The target was a DUF370 domain-containing protein from Fusobacterium.

Target sequence: MYLYLEDDLVIPSSQVILIIDYIHFKNPENASVFSNKEIKNLALGIERSVVVTDRKIYLTGYTTQALFRRAKEFFSIVGGI

Starting antibody Fv, numbered sequentially along each chain: VH: QVQLQESGPGLVKPSETLSLTCTVSGFSVKKYAWHWVRQAPGKGLEWLGVIYKDGTTYYNTPFTSRLTISVDTSKNQFSLKLSSVTAADTAVYYCARTDDNALLHWGQGTLVTVSS VL: EIVLTQSPDFQSVTPKEKVTITCRASQSVSGYLHWYQQKPDQSPKLLIKHASELDSGIPSRFSGSGSGTDFTLTINSLEAEDAATYYCQQSEDFPWTFGQGTKLEIK

Backbone model:
């Protein structure tokens, strides 16, 4: 399963630790969860989700629901061969 | 230095099309989301719509049939067109840029009067 | 559409007093609620993002709290320059909406 982000970026789901709503990233009580990773902002002002991986944190404009829907649709299309 | 500046006619006749342009400096219009907001004299703020960097638009419900927001990347501008205007469309029109899901950068606003 | 209702519509306040303005959403906006100040003949100015985060350069006498549907803007020790209209705004869902505004006057 692959997670599809902005700019044709594709992340294997096996590398994903956590996917959360961006509002939780703004909560200062959660700061330690994010402090030791490089942040890559793909959304630039319209951030809706945070994708945490082993090495990086991605900020994306897709909602958590949209991210999960995009992953399902990809596997549905491939499975329909 | 970031600046947004609205421009266009200050007077528009009823039934015609209101056309405004926002000139952007300090940011590329291709990278961010851009909004139009208006305020009728003595009234509150009314969100009109947004255009995203991929060209996707969202419009406020009353305006879906009359409003067009577009981008001109060669001039680093985005525009508003509002068709079939009436006196109810008389307002100060603001362009704005989203930062951190909030409207951080605003133009100075331009008054558009709809009158015969 | 998410309706934001502010209270009060108008308040006249003596300098150095504490002011509280409320914003109630018709459905949850999580923490996607922002506050703006607008002085006469000026563009709105962002004060607070995401319910409680002060924007850069905003005086510490301003604070915000709340989540979900109930939000509060507080001005501790009001100053004369705080005479303005204050708006809440949600960015949870389209269309984005503003509250009707709260006008503060200073005696």
């Amino acid at each position: 399963m692959y997670l599809y982000l902005e700019d044709d970026l594709v992340i294997p789901s096996s590398q994903v630790i956590l996917i959360i709503d961006y509002i939780h990233f703004k909560n200062p009580e959660n700061a330690s969860v994010f402090s030791n990773k490089e942040i890559k902002n793909l959304a630039l002002g319209i951030e809706r989700s945070v994708v945490v991986t082993d090495r990086k944190i991605y900020l994306t404009g897709y909602t958590t629901q949209a991210l999960f829907r995009r992953a399902k649709e990809f596997f549905s299309i491939v499975g329909g061969i | 230095q970031v600046q947004l500046q609205e421009s266009g006619p200050g007077l528009v006749k009823p039934s015609e099309t209101l056309s405004l342009t926002c000139t952007v400096s300090g940011f590329s219009v291709k990278k961010y989301a851009w909004h139009w907001v208006r305020q009728a004299p003595g009234k509150g703020l009314e969100w009109l719509g947004v255009i995203y960097k991929d060209g996707t638009t969202y419009y406020n419900t009353p305006f879906t049939s009359r409003l067009t927001i577009s981008v001109d990347t060669s001039k680093n501008q985005f525009s508003l067109k509002l068709s079939s205007v009436t006196a109810a469309d008389t307002a100060v029109y603001y362009c704005a840029r989203t930062d951190d899901n909030a409207l951080l950068h605003w133009g100075q606003g331009t008054l558009v009067t709809v009158s015969s | 559409e998410i309706v934001l209702t502010q209270s009060p519509d108008f308040q006249s306040v003596t300098p150095k007093e504490k002011v509280t303005i409320t914003c109630r959403a018709s459905q949850s906006v999580s923490g996607y609620l922002h506050w703006y100040q607008q002085k006469p003949d000026q563009s709105p100015k962002l004060l607070i993002k995401h319910a409680s985060e002060l924007d850069s350069g905003i005086p510490s006498r301003f604070s915000g709290s709340g989540s979900g549907t109930d939000f509060t803007l507080t001005i501790n020790s009001l100053e004369a320059e705080d005479a303005a209209t204050y708006y809440c705004q949600q960015s949870e869902d389209f269309p984005w909406t503003f509250g009707q505004g709260t006008k503060l006057e200073i005696k």

All structures and effects described here were predicted by computation and assessed at the binding interface, not measured.

In round 1, the heavy-chain replacement D100W was predicted to be very harmful. In the starting design, which served as the baseline, this CDR-H3 aspartate hydrogen-bonded to target Y22 and formed a salt bridge with target K26, although it lay near the like-charged target E47. The tryptophan variant could not be placed on the target with confidence. A bulky, uncharged ring probably could not serve the two polar partners, and the baseline was kept.

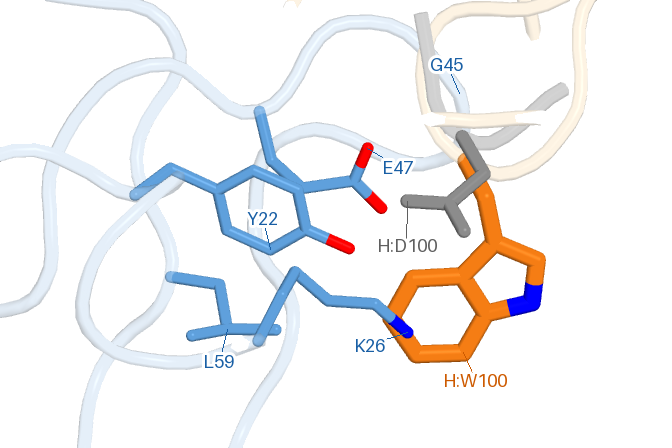
Heavy-chain D100W is shown with the old side chain in gray, the new one in orange, and target residues including Y22, K26 and E47 in blue. In every panel, a dashed line is a polar contact in that particular model; the text follows the consensus of the predictions, so the two can differ.

Round 2 tested light-chain Y32W, which was computed to be strongly unfavorable. The CDR-L1 tyrosine lay against target D21, I23 and R48 and made hydrogen bonds to D21 and the backbone of I23. No reliable binding arrangement emerged with tryptophan, which is larger and lacks the hydroxyl. An aromatic ring alone therefore seemed insufficient here.

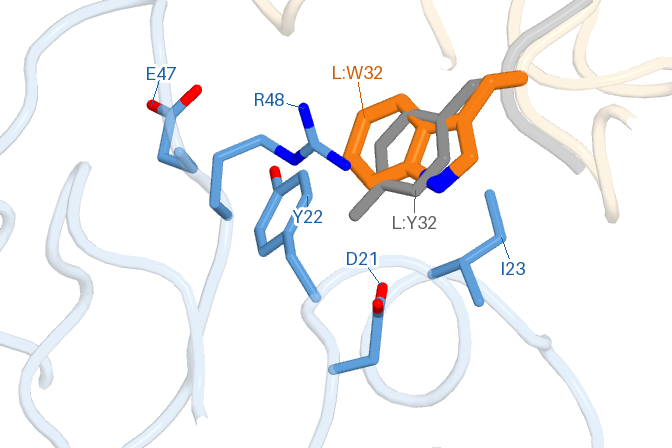
Light-chain Y32W is shown with target D21, Y22, I23, E47 and R48.

Light-chain Y32R, in round 3, was predicted to be harmless but no real improvement. Arginine exchanged the tyrosine's hydrogen bonds and packing for a salt bridge with target D21. It also put a positive charge near target R48, which lost its salt bridge with light-chain E92. The gain and the losses may have roughly cancelled, and tyrosine stayed in the baseline.

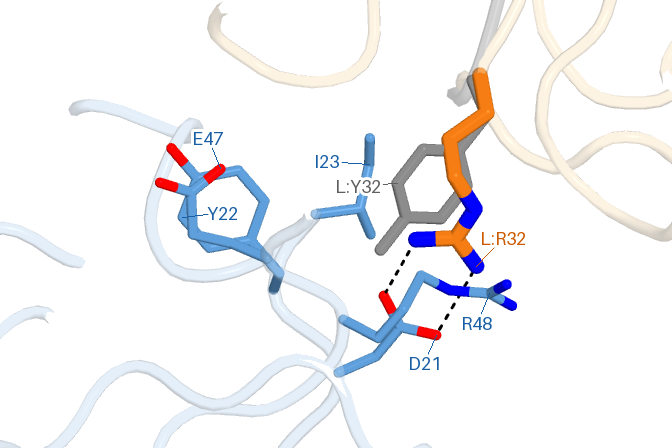
Light-chain Y32R appears beside target residues including D21, I23 and R48.

Round 4 combined light-chain Y32F/S91Y/E92D, and the set was computed to be highly unfavorable. In the baseline, light-chain E92 in CDR-L3 held target R48 through a salt bridge and a backbone hydrogen bond, while its neighbor S91 only grazed R48. The variant had no dependable modelled complex. Loss of the hydroxyl at position 32, added bulk at 91 or the shorter acid at 92 could each have contributed.

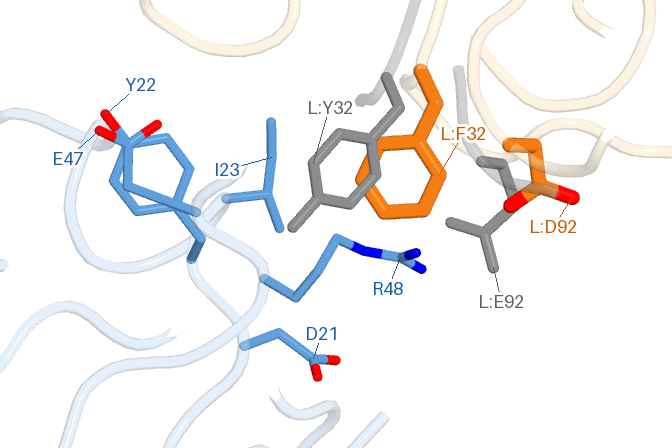
Light-chain Y32F/E92D is shown near target D21, I23 and R48.

In round 5, heavy-chain K31F/N101Y with light-chain G31Y was predicted to be severely harmful. Heavy-chain N101 in CDR-H3 had followed a target loop, hydrogen-bonding to the backbones of G45 and E47 and resting on I46. Heavy-chain K31 and light-chain G31 had made only glancing contact with target L44 and I23, respectively. The new aromatic side chains may have crowded the interface, but the variant was not confidently positioned and no single replacement could be blamed.

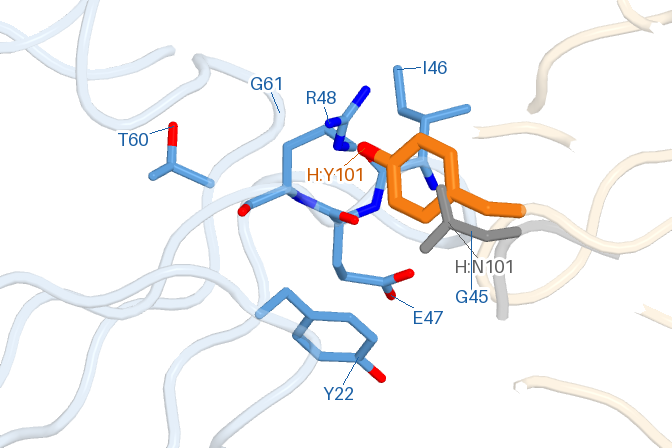
Heavy-chain N101Y is laid onto the baseline's pose, near target G45, I46 and E47.

Heavy-chain K31Y was computed to be neutral in round 6 and was not adopted. Lysine and tyrosine alike made marginal contact with target L44, suggesting that this CDR-H1 position lay too far toward the edge for a ring to add useful packing.

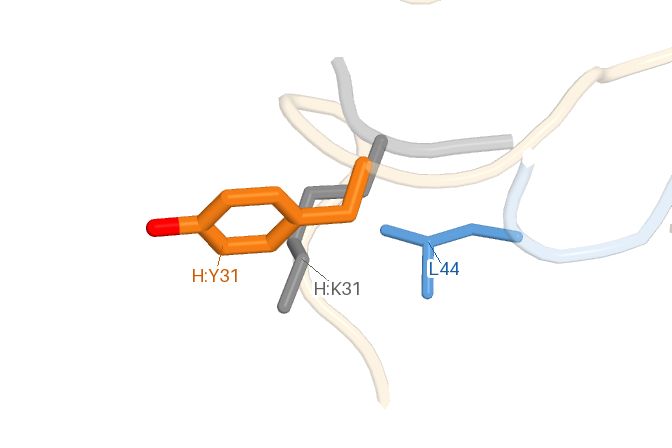
Heavy-chain K31Y is shown with target L44.

Round 7 introduced light-chain Y32L, a replacement predicted to be very harmful. The model gave no trustworthy placement for the variant. Leucine has no polar side-chain group and could not have reproduced the tyrosine's hydrogen bond to target D21, which was plausibly part of the cost.

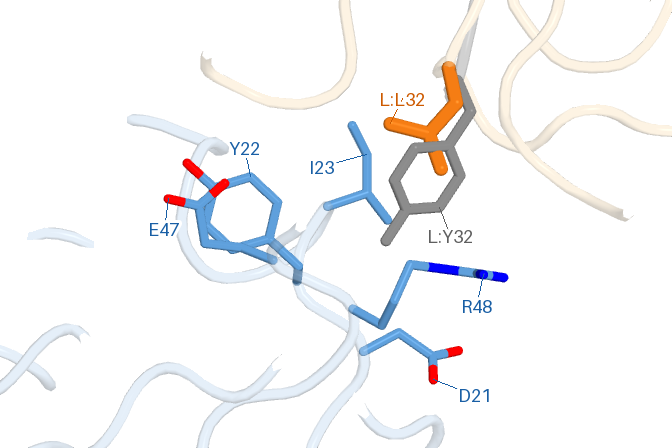
Target D21, I23 and R48 are among the residues drawn around light-chain Y32L.

Light-chain Y32M followed in round 8 and was computed to be unfavorable. Methionine retained packing against target I23 but none of the tyrosine's contacts with target D21 or R48. Light-chain H50 also lost its packing against target I23, and light-chain E92 lost its salt bridge with target R48. New packing between light-chain W96 and target I46 apparently did not compensate.

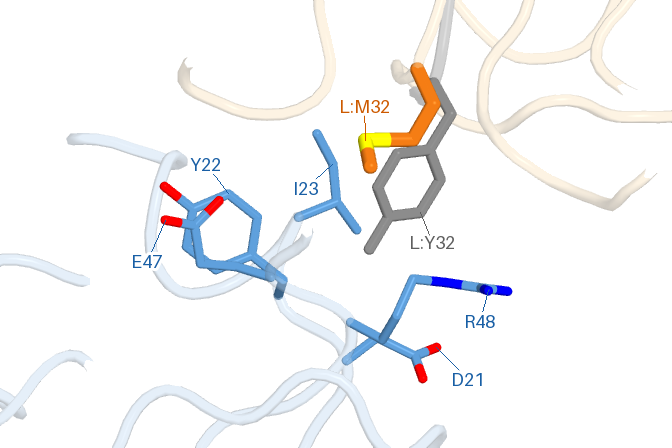
Light-chain Y32M is shown among target residues including D21, I23 and R48.

For light-chain Y32H, in round 9, the computed effect was strongly unfavorable. The bound arrangement was too uncertain for contacts to be assigned. Histidine is aromatic and polar, but it is shorter than tyrosine and may have been unable to reach target D21 while covering I23 and R48. The starting design remained the baseline.

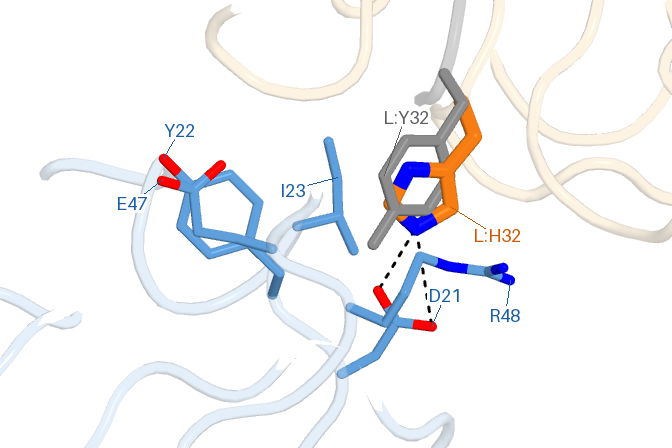
Light-chain Y32H appears with target D21, Y22, I23, E47 and R48.

Round 10 tested heavy-chain Y52L, which was predicted to be helpful. The CDR-H2 tyrosine had packed against target I46, whereas leucine only brushed it, so the contacts did not explain the gain. One possibility was that a smaller hydrophobic side chain left the target loop more room to settle. The replacement was carried into the new baseline.

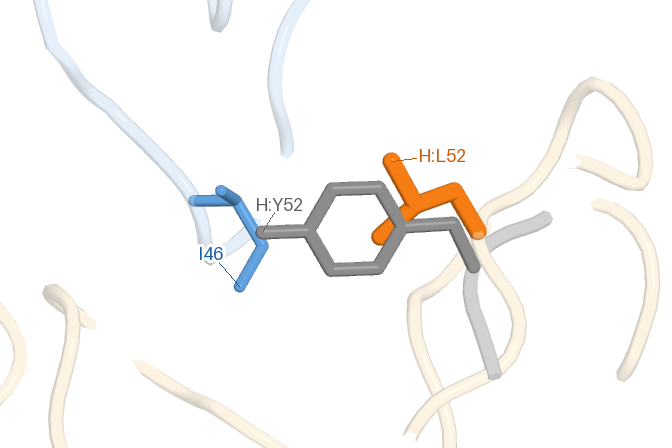
Heavy-chain Y52L is shown beside target I46.

On that baseline, heavy-chain T98L was predicted to be harmful in round 11. Threonine and leucine at this CDR-H3 position both lay against target G45 and I46, but their surroundings differed. Heavy-chain L52 gained packing with I46 while heavy-chain A33 lost it, and heavy-chain K53 lost its hydrogen bond to the backbone of target L42. The larger side chain may have shifted the target loop, and threonine was retained.

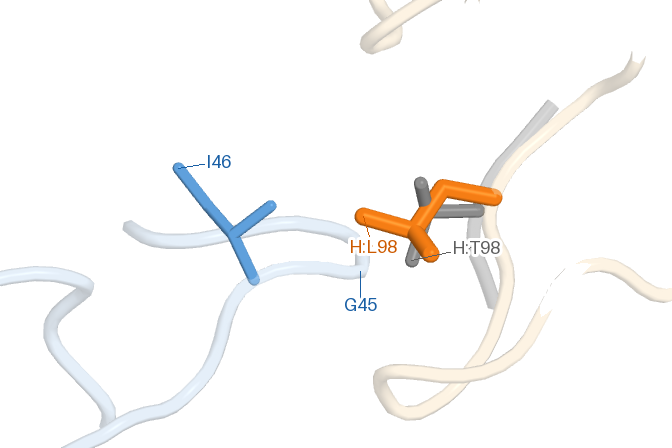
Heavy-chain T98L is shown with target G45 and I46.

Round 12 joined heavy-chain D99T/D100G to light-chain Y32F, a combination computed to be highly unfavorable. No credible complex was obtained. Heavy-chain D99 had only skimmed target G45, but the other replacements removed the carboxylate that engaged target Y22 and K26 and the hydroxyl facing target D21. Either loss was a plausible cause, although the round did not separate the replacements.

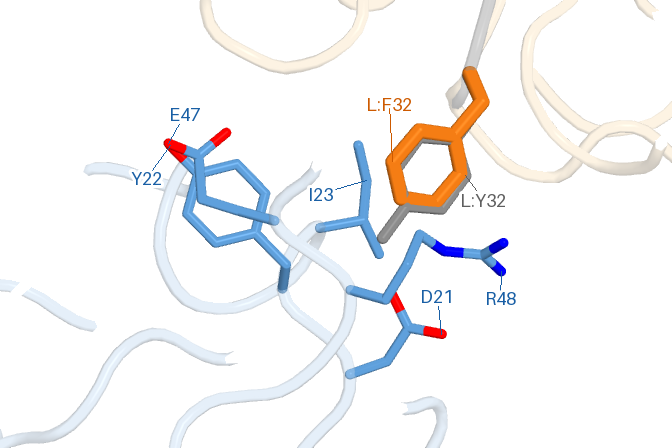
Light-chain Y32F is superimposed on the baseline's pose, near target D21, I23 and R48.

In round 13, heavy-chain T98N was predicted to be severely harmful. Threonine had fitted against target G45 and I46, and with asparagine the antibody could no longer be positioned reliably. Together with the leucine result, this suggested that the site suited a compact, beta-branched residue better than a longer one, whether polar or hydrophobic.

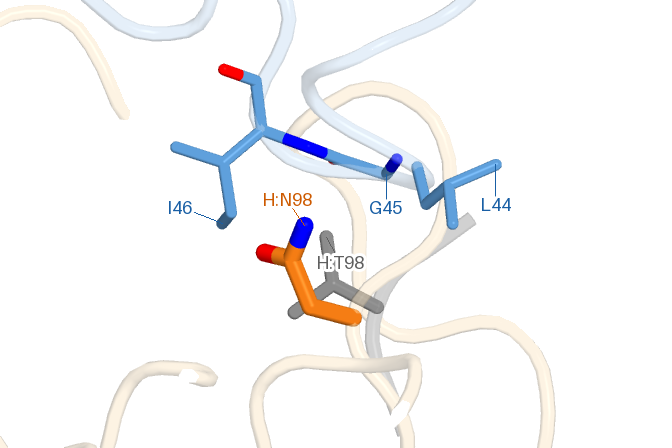
Heavy-chain T98N is overlaid on the baseline's pose with target L44, G45 and I46.

Round 14 applied light-chain Y32R to the baseline carrying heavy-chain L52, and it was computed to be neutral. As before, arginine paired with target D21 and sat near the like-charged target R48, whose salt bridge with light-chain E92 disappeared. Heavy-chain D100 additionally packed against target K26, but the exchange again appeared roughly even and was not carried forward.

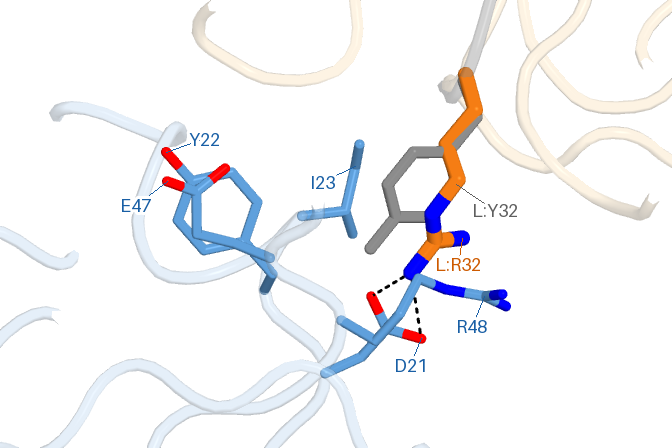
Light-chain Y32R is drawn with target D21, Y22, I23, E47 and R48.

Light-chain Y32I, in round 15, was predicted to be harmful. Like methionine, isoleucine kept only the packing against target I23, and the salt bridge between light-chain E92 and target R48 was lost. Hydrophobic contact thus seemed a poor substitute for engaging target D21. The contacts did not reveal why isoleucine and methionine cost less than leucine had.

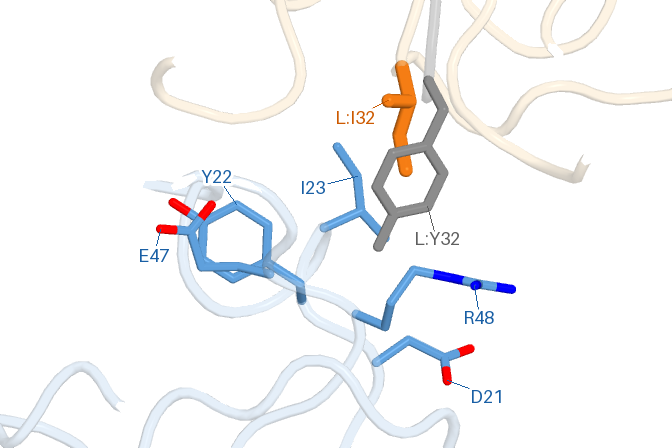
Light-chain Y32I is shown near target D21, I23 and R48.

In round 16, light-chain D55V was predicted to be harmless, with no clear benefit. Neither aspartate nor valine at this CDR-L2 position contacted the target consistently, which probably explained why removing the charge mattered little. The baseline was unchanged.

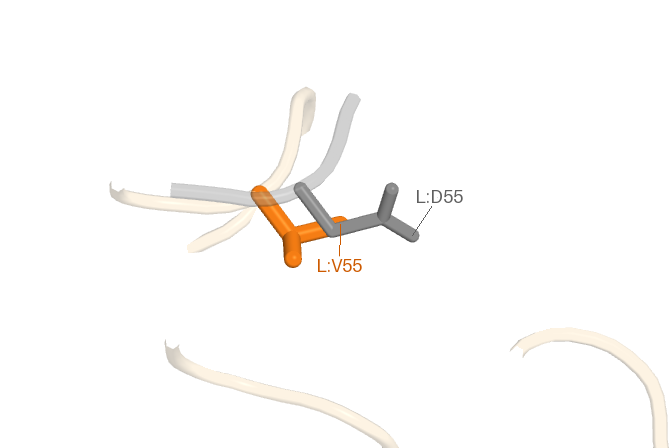
Light-chain D55V is shown with no target residue close enough to be drawn.

Round 17 combined heavy-chain D99E/A102G with light-chain S91A, and the set was computed to be favorable. Before and after, heavy-chain position 99 just reached target G45, heavy-chain position 102 had no persistent target contact, and light-chain position 91 grazed target R48. Elsewhere, heavy-chain T98 gained a hydrogen bond to the backbone of G45, and light-chain K49 was no longer close to the like-charged target K26. The benefit may therefore have been indirect, perhaps through an adjustment of CDR-H3. All three replacements entered the baseline.

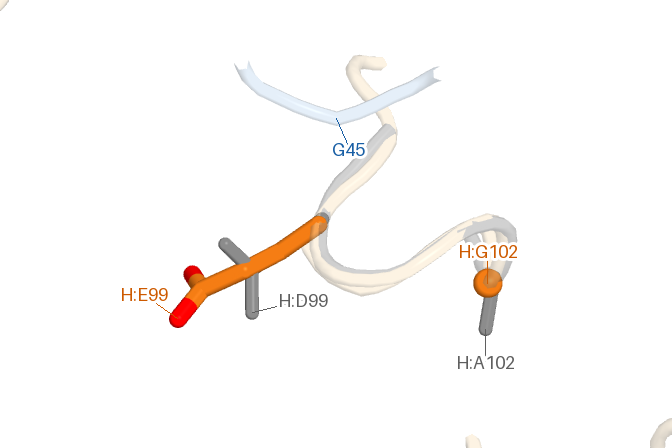
Heavy-chain D99E/A102G is shown with target G45.

Light-chain A91S restored the original serine in round 18 and was predicted to be helpful. Both residues touched target R48 only lightly. Heavy-chain T98 lost its packing against target I46, and light-chain Y32 lost its hydrogen bond to the backbone of target I23, so the contacts did not account for the improvement. Serine was kept, and the result implied that the preceding gain came from the heavy-chain pair, whose individual contributions remained unresolved.

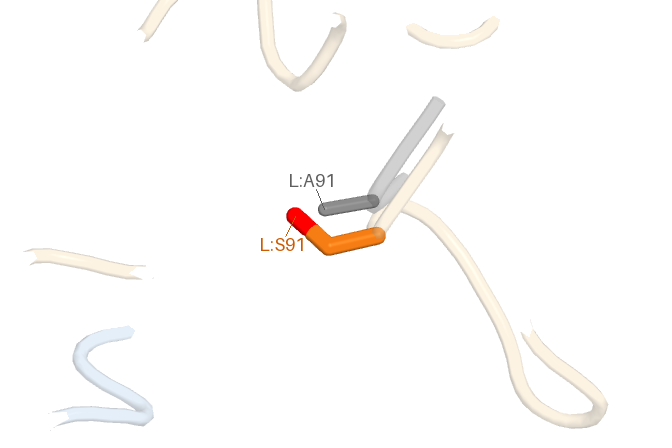
Light-chain A91S is shown without target residues, as none lies near enough to be drawn.

The best design overall came from round 18. It differed from the start by heavy-chain Y52L/D99E/A102G and was computed to be far more favorable, with a confidently predicted interface.

Final sequence: VH: QVQLQESGPGLVKPSETLSLTCTVSGFSVKKYAWHWVRQAPGKGLEWLGVILKDGTTYYNTPFTSRLTISVDTSKNQFSLKLSSVTAADTAVYYCARTEDNGLLHWGQGTLVTVSS VL: EIVLTQSPDFQSVTPKEKVTITCRASQSVSGYLHWYQQKPDQSPKLLIKHASELDSGIPSRFSGSGSGTDFTLTINSLEAEDAATYYCQQSEDFPWTFGQGTKLEIK

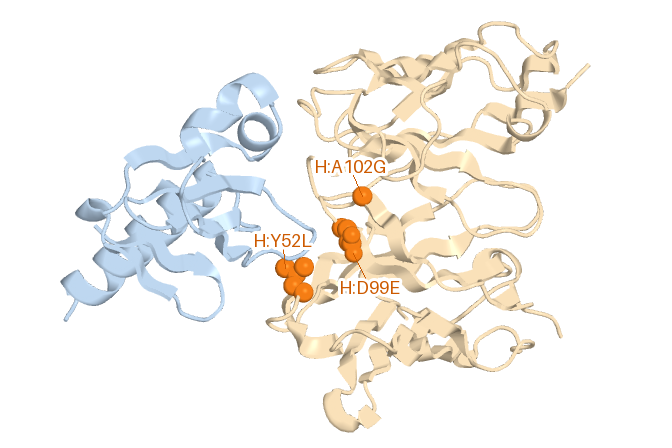
The whole final complex is shown with the target in pale blue, the antibody in pale orange and the side chains that differ from the start as orange spheres.

Against this target, the predictions favored a binder that met D21, Y22, K26 and R48 with matching polar groups. Light-chain position 32 was well served by tyrosine, which hydrogen-bonded to target D21 while covering I23 and R48; arginine was the only tested alternative that broke even. Acidic side chains at heavy-chain D100 and light-chain E53 paired with target K26, and light-chain E92 paired with target R48. The ring of light-chain H50 rested on the helical target residues Y22, I23 and K26.

Along the target loop from L42 to E47, the favored design combined backbone hydrogen bonds with close packing. Heavy-chain K53, a compact T98 and N101 supplied the hydrogen bonds, and K53 also formed a salt bridge with target D7. Heavy-chain Y32 covered target L44, while heavy-chain A33 and light-chain W96 met target I46. Around these contacts, the predictions preferred leucine at heavy-chain 52, glutamate and glycine together at heavy-chain 99 and 102, and serine at light-chain 91. They disfavored aliphatic residues, histidine or tryptophan at light-chain 32, leucine or asparagine at heavy-chain 98, tryptophan at heavy-chain 100, and the tested combinations that removed polar contact groups or added several aromatic rings at once.